Scientist: The target is a GPW/gp25 family protein from Acidobacteriota, possibly just one domain of it. Its site combines helices and loops, with hydrophobic side chains flanked by arginines.

The target sequence is MQSIAFPMRLQENGLLLRDDKIASLIALLQMMARTPAGSWTACPTFGLRDLFENSRQRADVARLAALRINETFEDLGIDGYTVTEIVREISPGRETDTYSITLENTANTETFTTYVAHEQ

The starting design, a 76-residue minibinder, is GIYIEPNDVEFYSFRAKKGPLITSIAYYEGKEYWIPIFIDYDEDDENYNNYTISVYYEDDSEEYKEIAEEVIKLLQ

The predicted pose of the binder on its target:
Amino acid sequence: MQSIAFPMRLQENGLLLRDDKIASLIALLQMMARTPAGSWTACPTFGLRDLFENSRQRADVARLAALRINETFEDLGIDGYTVTEIVREISPGRETDTYSITLENTANTETFTTYVAHEQ
Amino acid sequence: GIYIEPNDVEFYSFRAKKGPLITSIAYYEGKEYWIPIFIDYDEDDENYNNYTISVYYEDDSEEYKEIAEEVIKLLQ
Repeated sequence: MQSIAFPMRLQENGLLLRDDKIASLIALLQMMARTPAGSWTACPTFGLRDLFENSRQRADVARLAALRINETFEDLGIDGYTVTEIVREISPGRETDTYSITLENTANTETFTTYVAHEQ
Repeated sequence: GIYIEPNDVEFYSFRAKKGPLITSIAYYEGKEYWIPIFIDYDEDDENYNNYTISVYYEDDSEEYKEIAEEVIKLLQ
């Protein structure tokens, strides 16, 4: 039952494999921000782009994004971190919204914050 | 055509119930290209011999598609 193809295949090709968990989580969140939910049939919750589109008229987008990220973490089997806060920062007169995403380490409660952007 | 050196791609892999997600970041001519690669295994194939590779193309440009194709070749 163990899936072992990907770490082995990446190493067999001599490709750079990043092992830093925080860097991997940041890359994952950046990818989710660029991807609409439903794009990956095996994990339909993967994606945030659909939430961010046309979002300036909705007060609950940040809350829904946090819920979806945490649901996706569960579906992917990612443990050790939970999203505890997302804050949307709207720059009037600009077409880019920025979301700060704060993650908490569940073992020691330390946090870090990363940022994703959505352009109209 | 476009050629992507292995050292110009960062891969991050996550195991999911039905297959891994590979988050890839390709660097080409000073730009970053973010390419999600989804690998779905046939649930009835215990040896993982049958799978489907899917890519979400964030951008419809031919350059983006060519870069994504070169990155996929690195996984073969």

Colleague: The binder meets that site mainly with three strands and nearby loops. All structures and binding effects here come from computed predictions, not from laboratory measurements. Each mutant is compared with the template, the best binder so far.

Scientist: Does Pro6Ile/Gly19Met weaken the interaction?

Colleague: Yes, it is predicted to. The binder's Pro6, in a loop, only grazes target Leu16, and its Gly19, in the second strand, grazes target Trp40. The mutant has no reliable docking position. Both original residues have unusual backbone preferences, so the cost may lie in the binder's shape.

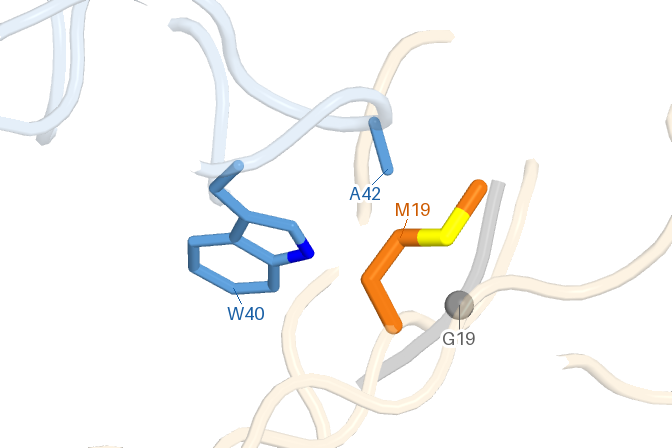
Gly19Met near target Trp40 and Ala42, with the old side chain gray, the new one orange and target residues blue. In every panel, a dashed line is a polar contact in that particular model; the text goes by what most predictions agree on, which may be fewer bonds.

Scientist: Would Phe11Trp/Ile39Phe make the binder better?

Colleague: Probably not; the prediction is worse, with no dependable placement. The binder's Phe11, in the first strand, makes a backbone hydrogen bond with target Arg18, while its Ile39, in the third, has no consistent contact. Larger side chains might disturb how these strands lie.

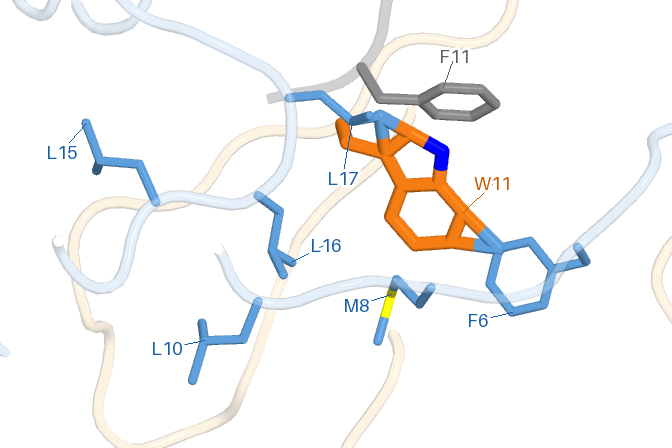
Phe11Trp with target Leu10, Leu15, Leu16 and Leu17.

Scientist: How should Trp34Val/Phe38Asp rank against the template?

Colleague: Below it in predicted binding, and its docking is uncertain. On the binder's third strand, Trp34 covers target Ala27, Gln30, Met31 and Arg34, and Phe38 lies against target Trp40 and Phe46. Valine offers much less surface, and aspartate brings charge to an aromatic patch; either could be costly.

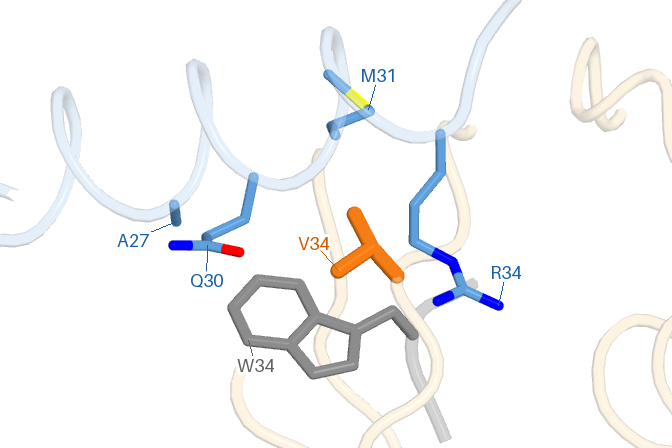
Trp34Val with target Ala27, Gln30, Met31 and Arg34.

Scientist: Does binding survive Ser24Met/Leu75Lys intact?

Colleague: No, predicted binding weakens, and no clear arrangement emerges. The binder's Ser24, in the second strand, just brushes target Met31, and its helical Leu75 brushes target Leu10. Such light contacts explain little, though lysine is a poor chemical match for a leucine neighbor.

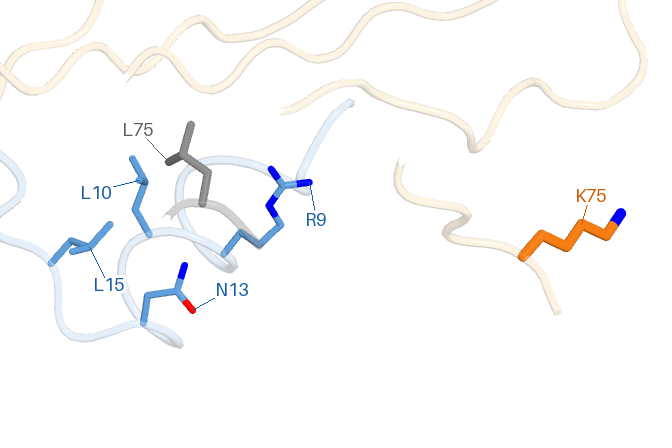
Leu75Lys, overlaid on the template's pose, near target Arg9, Leu10, Asn13 and Leu15.

Scientist: Would one expect Trp34Asp/Tyr56Asn to bind less well?

Colleague: Yes, weaker binding is expected, with no convincing placement. Besides the binder's Trp34, this removes its loop residue Tyr56, which rests on target Thr35 and Pro36 and hydrogen-bonds to target Arg49. Short polar side chains probably cannot replace the coverage of those rings.

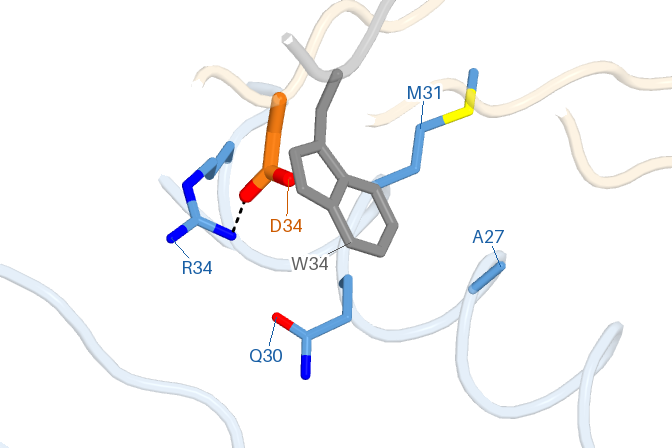
Trp34Asp with target Ala27, Gln30, Met31 and Arg34.

Scientist: Is Gly19Ile/Asp40Trp bad news for binding?

Colleague: Yes, in the prediction it is, and the docking becomes unreliable. The binder's Asp40, on the third strand, hydrogen-bonds to target Trp40, which binder Gly19 also grazes. The mutant gives up the carboxylate and adds bulk at both positions, possibly crowding that target ring.

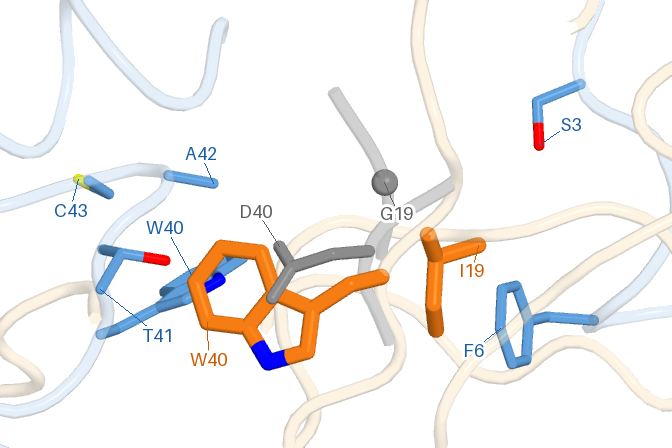
Gly19Ile/Asp40Trp, overlaid on the template's pose, near target Phe6, Trp40, Thr41 and Ala42.

Scientist: Does Phe11Leu/Tyr12Ala weaken the interaction?

Colleague: Yes, the modelled interaction weakens and has no settled geometry. The binder's Tyr12 spans target Arg18, Ala23, Ser24 and Ala27, which alanine is probably too small to do. Leucine at binder position 11 could in principle keep the backbone bond, but its effect cannot be separated here.

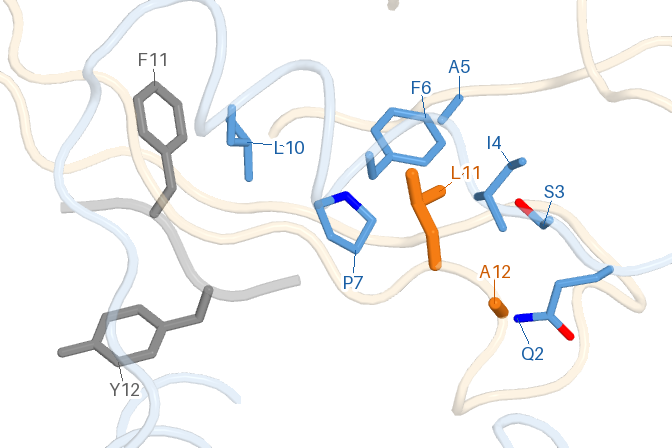
Phe11Leu/Tyr12Ala, overlaid on the template's pose, with target Ile4, Phe6, Pro7 and Leu10.

Scientist: Would Ile22Val/Leu75Lys improve the binder?

Colleague: Probably not; it looks worse computationally, and its position is unresolved. The binder's Ile22, in the second strand, contacts target Phe6, and valine has one carbon less to offer. Leu75Lys again loses ground, but again in company, so the blame is uncertain.

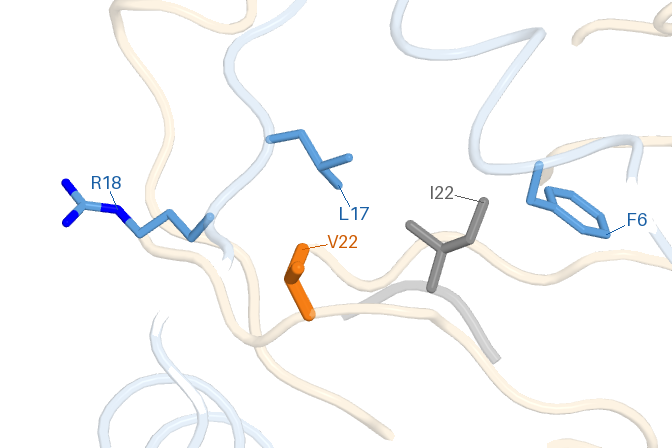
Ile22Val, overlaid on the template's pose, with target Phe6, Leu17 and Arg18.

Scientist: Where does Arg15Lys/Thr23Ala rank?

Colleague: Far above the template in predicted binding. Binder position 15, in the first strand, still only skims target Leu76, and position 23, in the second, still contacts target Met31. The binder shifts, however: its Phe11 gains contact with target Leu16, and its Tyr51 meets target Ile4 and hydrogen-bonds to that residue's backbone. Perhaps the smaller alanine lets the sheet settle against the methionine, though neither substitution is tested alone. This mutant becomes the template.

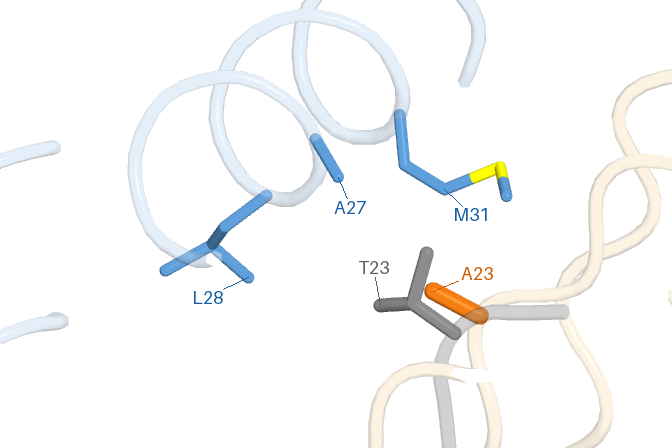
Thr23Ala with target Ala27, Leu28 and Met31.

Scientist: Does binding come through Tyr12Leu/Pro36Val intact?

Colleague: No, it weakens sharply in the prediction, with no trustworthy docking. The binder loses both the Tyr12 ring and Pro36, which sits against target Met31 from the third strand. The replacements are hydrophobic, suggesting that shape matters here as well as greasiness.

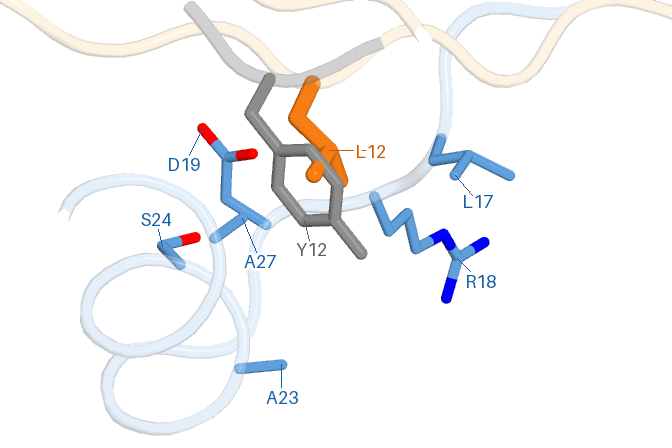
Tyr12Leu with target Arg18, Ala23, Ser24 and Ala27.

Scientist: Should one anticipate poorer binding from Phe11Leu/Gly19Ile?

Colleague: Yes, much poorer binding is anticipated, and no definite placement appears. The binder's Phe11 now lies against target Leu16, and leucine may fill that space less well. Isoleucine might also strain the backbone at binder Gly19, beside target Trp40. Both substitutions have lost ground before, always with a partner.

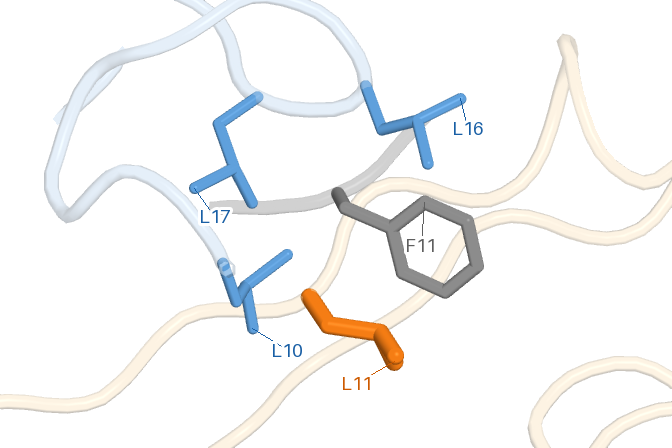
Phe11Leu, overlaid on the template's pose, with target Leu10, Leu16 and Leu17.

Scientist: Is Ser13Leu/Glu70Lys bad news?

Colleague: No, it is good news for predicted binding. Binder position 13, in the first strand, only grazes target Leu17 before and after, and position 70, in the helix, has no lasting contact. Elsewhere, binder Pro6 gains target Leu15, and binder Phe11 and Leu75 gain target Leu10. Binder Tyr41 loses target Phe6, and binder Tyr51 loses target Ile4. Leucine plausibly suits this leucine-rich patch better than serine, but the evidence is indirect. Both substitutions enter the template.

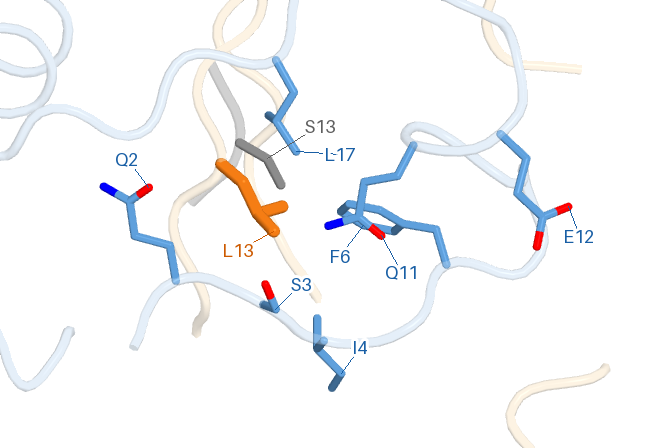
Ser13Leu with target Ile4, Phe6 and Leu17.

Scientist: Does Tyr41Trp/Tyr56Arg weaken the interaction?

Colleague: Yes, greatly, according to the prediction. The binder's Tyr41, on the third strand, contacts target Pro7, whereas tryptophan finds no regular partner. Arginine at binder position 56 keeps target Pro36 but loses target Thr35 and the hydrogen bond to target Arg49, whose positive charge may repel it. Binder Phe11 also loses target Leu17.

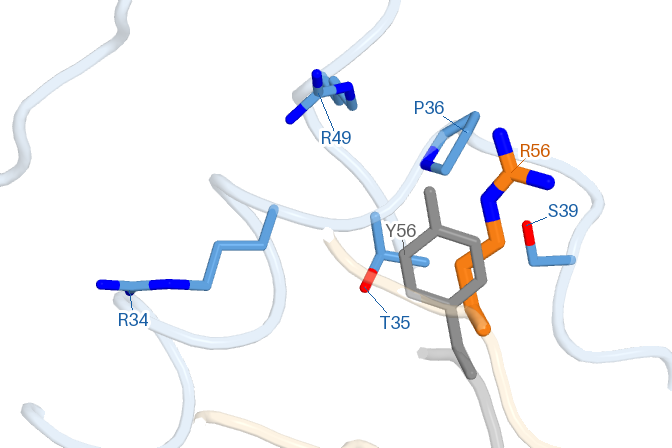
Tyr56Arg with target Arg34, Thr35, Pro36 and Arg49.

Scientist: Would Pro20Val/Trp34Leu make the binder better?

Colleague: Probably, yes; predicted binding improves. Binder position 20 skims target Trp40 either way, though valine generally suits a strand better than proline. Binder Leu34 gives up target Ala27 but keeps target Gln30, Met31 and Arg34. Binder Leu13 gains firmer contact with target Leu17, and binder Phe14 with target Leu76 and Ile78. So binder position 34 does not require tryptophan. Leucine may keep hydrophobic reach that valine and aspartate lack, although each has a different partner substitution. This pair is carried forward.

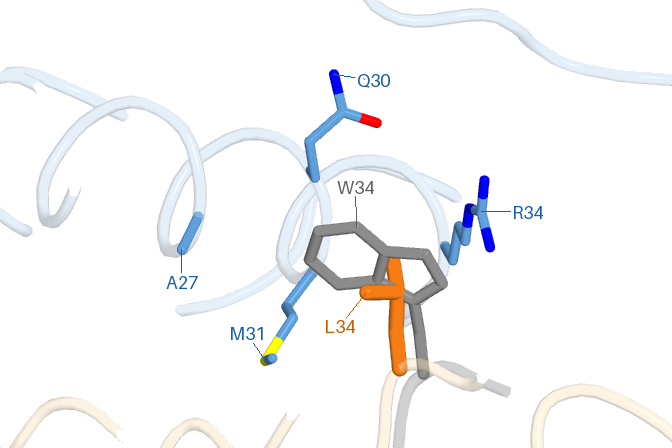
Trp34Leu with target Ala27, Gln30, Met31 and Arg34.

Scientist: How does Asn49Asp/Lys73Glu rank?

Colleague: About level in predicted binding, so the template stays. Neither the binder's loop residue Asn49 nor its helical Lys73 holds a target contact. The new aspartate merely brushes target Met1 and Gln2, and the glutamate stays clear. Binder Val9 gains target Leu15 and binder Tyr12 hydrogen-bonds to target Arg18, without evident benefit.

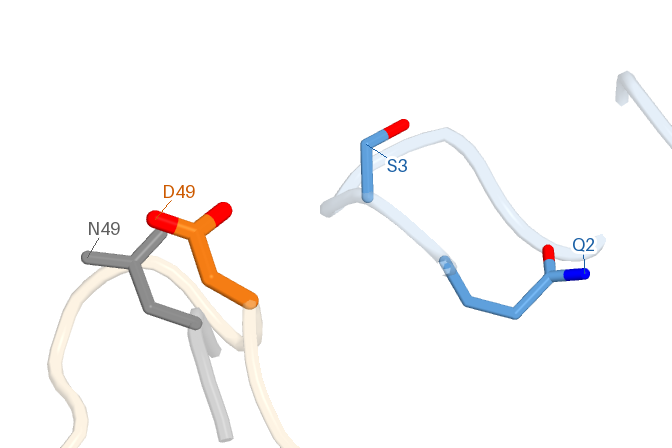
Asn49Asp near target Gln2 and Ser3.

Scientist: Does binding survive Lys18Asn/Asn49Asp intact?

Colleague: Yes, the prediction is about the same, and the template is kept. Binder loop position 18 grazes target Ala42 with either side chain, and position 49 has no consistent partner. Binder Val9 gains target Leu15, and binder Leu75 gains a backbone hydrogen bond with target Asn13. The substituted positions seem too peripheral to matter much.

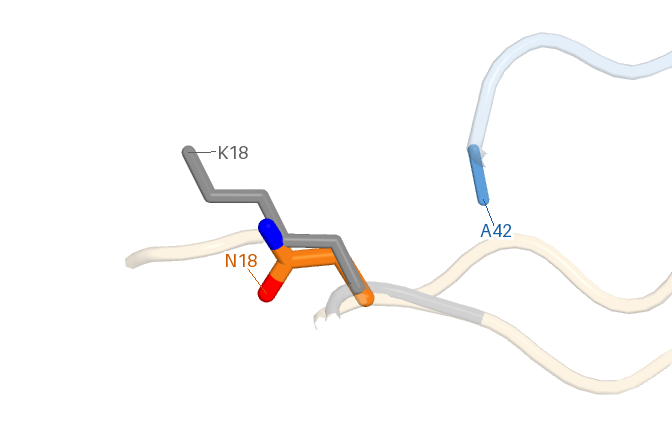
Lys18Asn beside target Ala42.

Scientist: Would one expect Phe14Leu/Leu21Phe to bind less well?

Colleague: Yes, weaker binding is expected. On the binder's first strand, Leu14 keeps target Ser24 and Ile78 but trades target Leu28 and Leu76 for Lys21 and Leu25. On its second, Phe21 keeps target Trp40 and Phe46 and adds Leu28. The binder shifts and forms new backbone hydrogen bonds, but its Ala16 loses target Trp40 and Ala42, and its Leu34 loses target Gln30. Moving the ring apparently unsettles the broader fit.

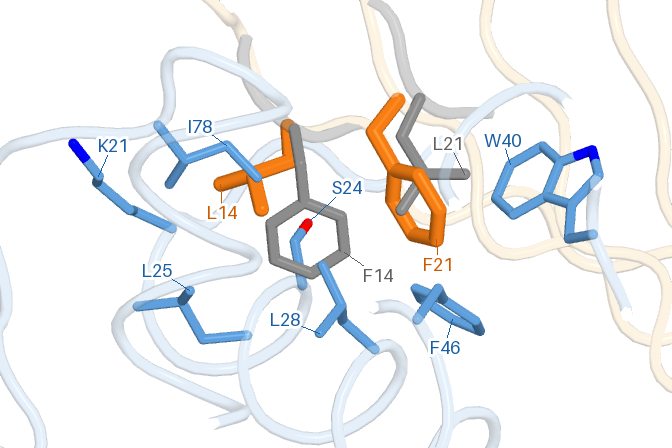
Phe14Leu/Leu21Phe, with the old binder overlaid on the new pose, among target Leu25, Leu28, Trp40, Phe46 and Ile78.

Scientist: Is Glu10Tyr/Leu74Ala bad news for binding?

Colleague: No, it is neither good nor bad in the prediction, and the template stands. The binder's Glu10, in the first strand, contacts target Leu16 and forms a salt bridge with target Arg18; tyrosine lies against both. In the binder's helix, Ala74 keeps Leu74's contact with target Leu15 and adds a backbone hydrogen bond with target Asn13. The new contacts may offset the lost charge pair.

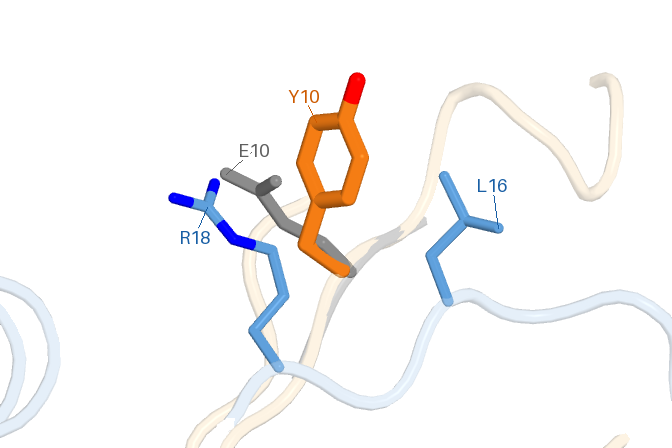
Glu10Tyr with target Leu16 and Arg18.

Scientist: Does Ile39Pro/Glu58Asp weaken the interaction?

Colleague: Yes, the predicted loss is large. The binder's Ile39 now contacts target Phe6 and makes a backbone hydrogen bond with target Trp40. Its loop residue Glu58 forms a salt bridge with target Arg34 and a backbone hydrogen bond with target Arg49. Neither replacement holds any contact, and the binder shifts, losing contacts with target Leu17 and Leu76. Proline lacks a backbone NH and may distort the strand, while aspartate may be too short.

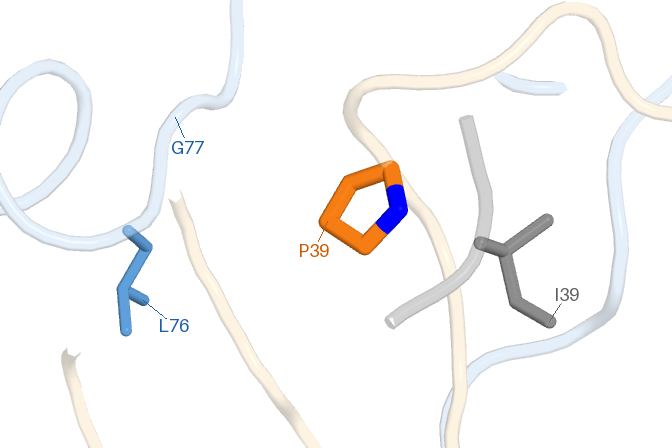
Ile39Pro, with the old binder overlaid on the new pose, near target Leu76 and Gly77.

Scientist: Which design is best overall?

Colleague: The one carrying Ser13Leu/Arg15Lys/Pro20Val/Thr23Ala/Trp34Leu/Glu70Lys. Its predicted binding is far better than the starting design's, and its interface is modelled with confidence.

Its sequence is GIYIEPNDVEFYLFKAKKGVLIASIAYYEGKEYLIPIFIDYDEDDENYNNYTISVYYEDDSEEYKEIAEKVIKLLQ

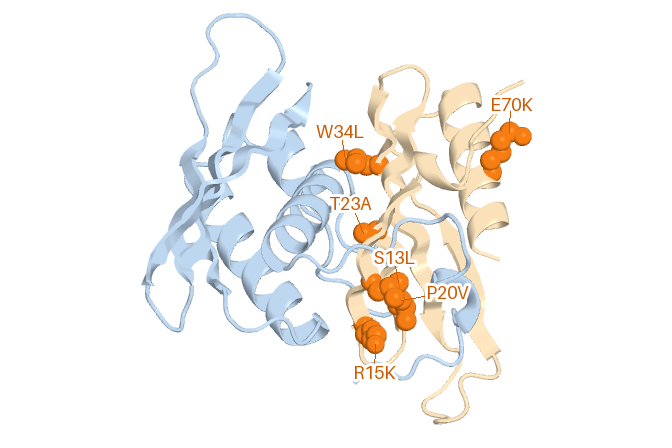
The final complex, with the target pale blue, the binder pale orange and side chains that differ from the start as orange spheres.

Scientist: What does this target want from a binder?

Colleague: The predictions favor a well-fitted hydrophobic sheet with polar anchors, though paired substitutions leave individual contributions uncertain. The binder's first strand offers Phe11 and Leu13 to the target's leucines around positions 10 to 17, with Phe11 bonding backbone to backbone with target Leu16 and Arg18. Binder Tyr12 covers target Ala23, Ser24 and Ala27, and binder Phe14 meets target Leu28, Leu76 and Ile78.

Around target Met31, the favored binder residues are a small Ala23, a medium hydrophobic Leu34 and Pro36. Target Trp40 takes binder Leu21 and Phe38, plus hydrogen bonds from binder Ile39 and Asp40. Binder Tyr56 and Glu58 supply a hydrogen-bonding ring and a long acidic side chain for target Arg49 and Arg34.

Binder positions 10, 18, 49, 73 and 74 appear tolerant. The predictions argue against bulk at binder Gly19, smaller replacements for its aromatics at 11, 12 and 14, charge at 38 or 75, proline at 39, arginine at 56 and a shorter acid at 58.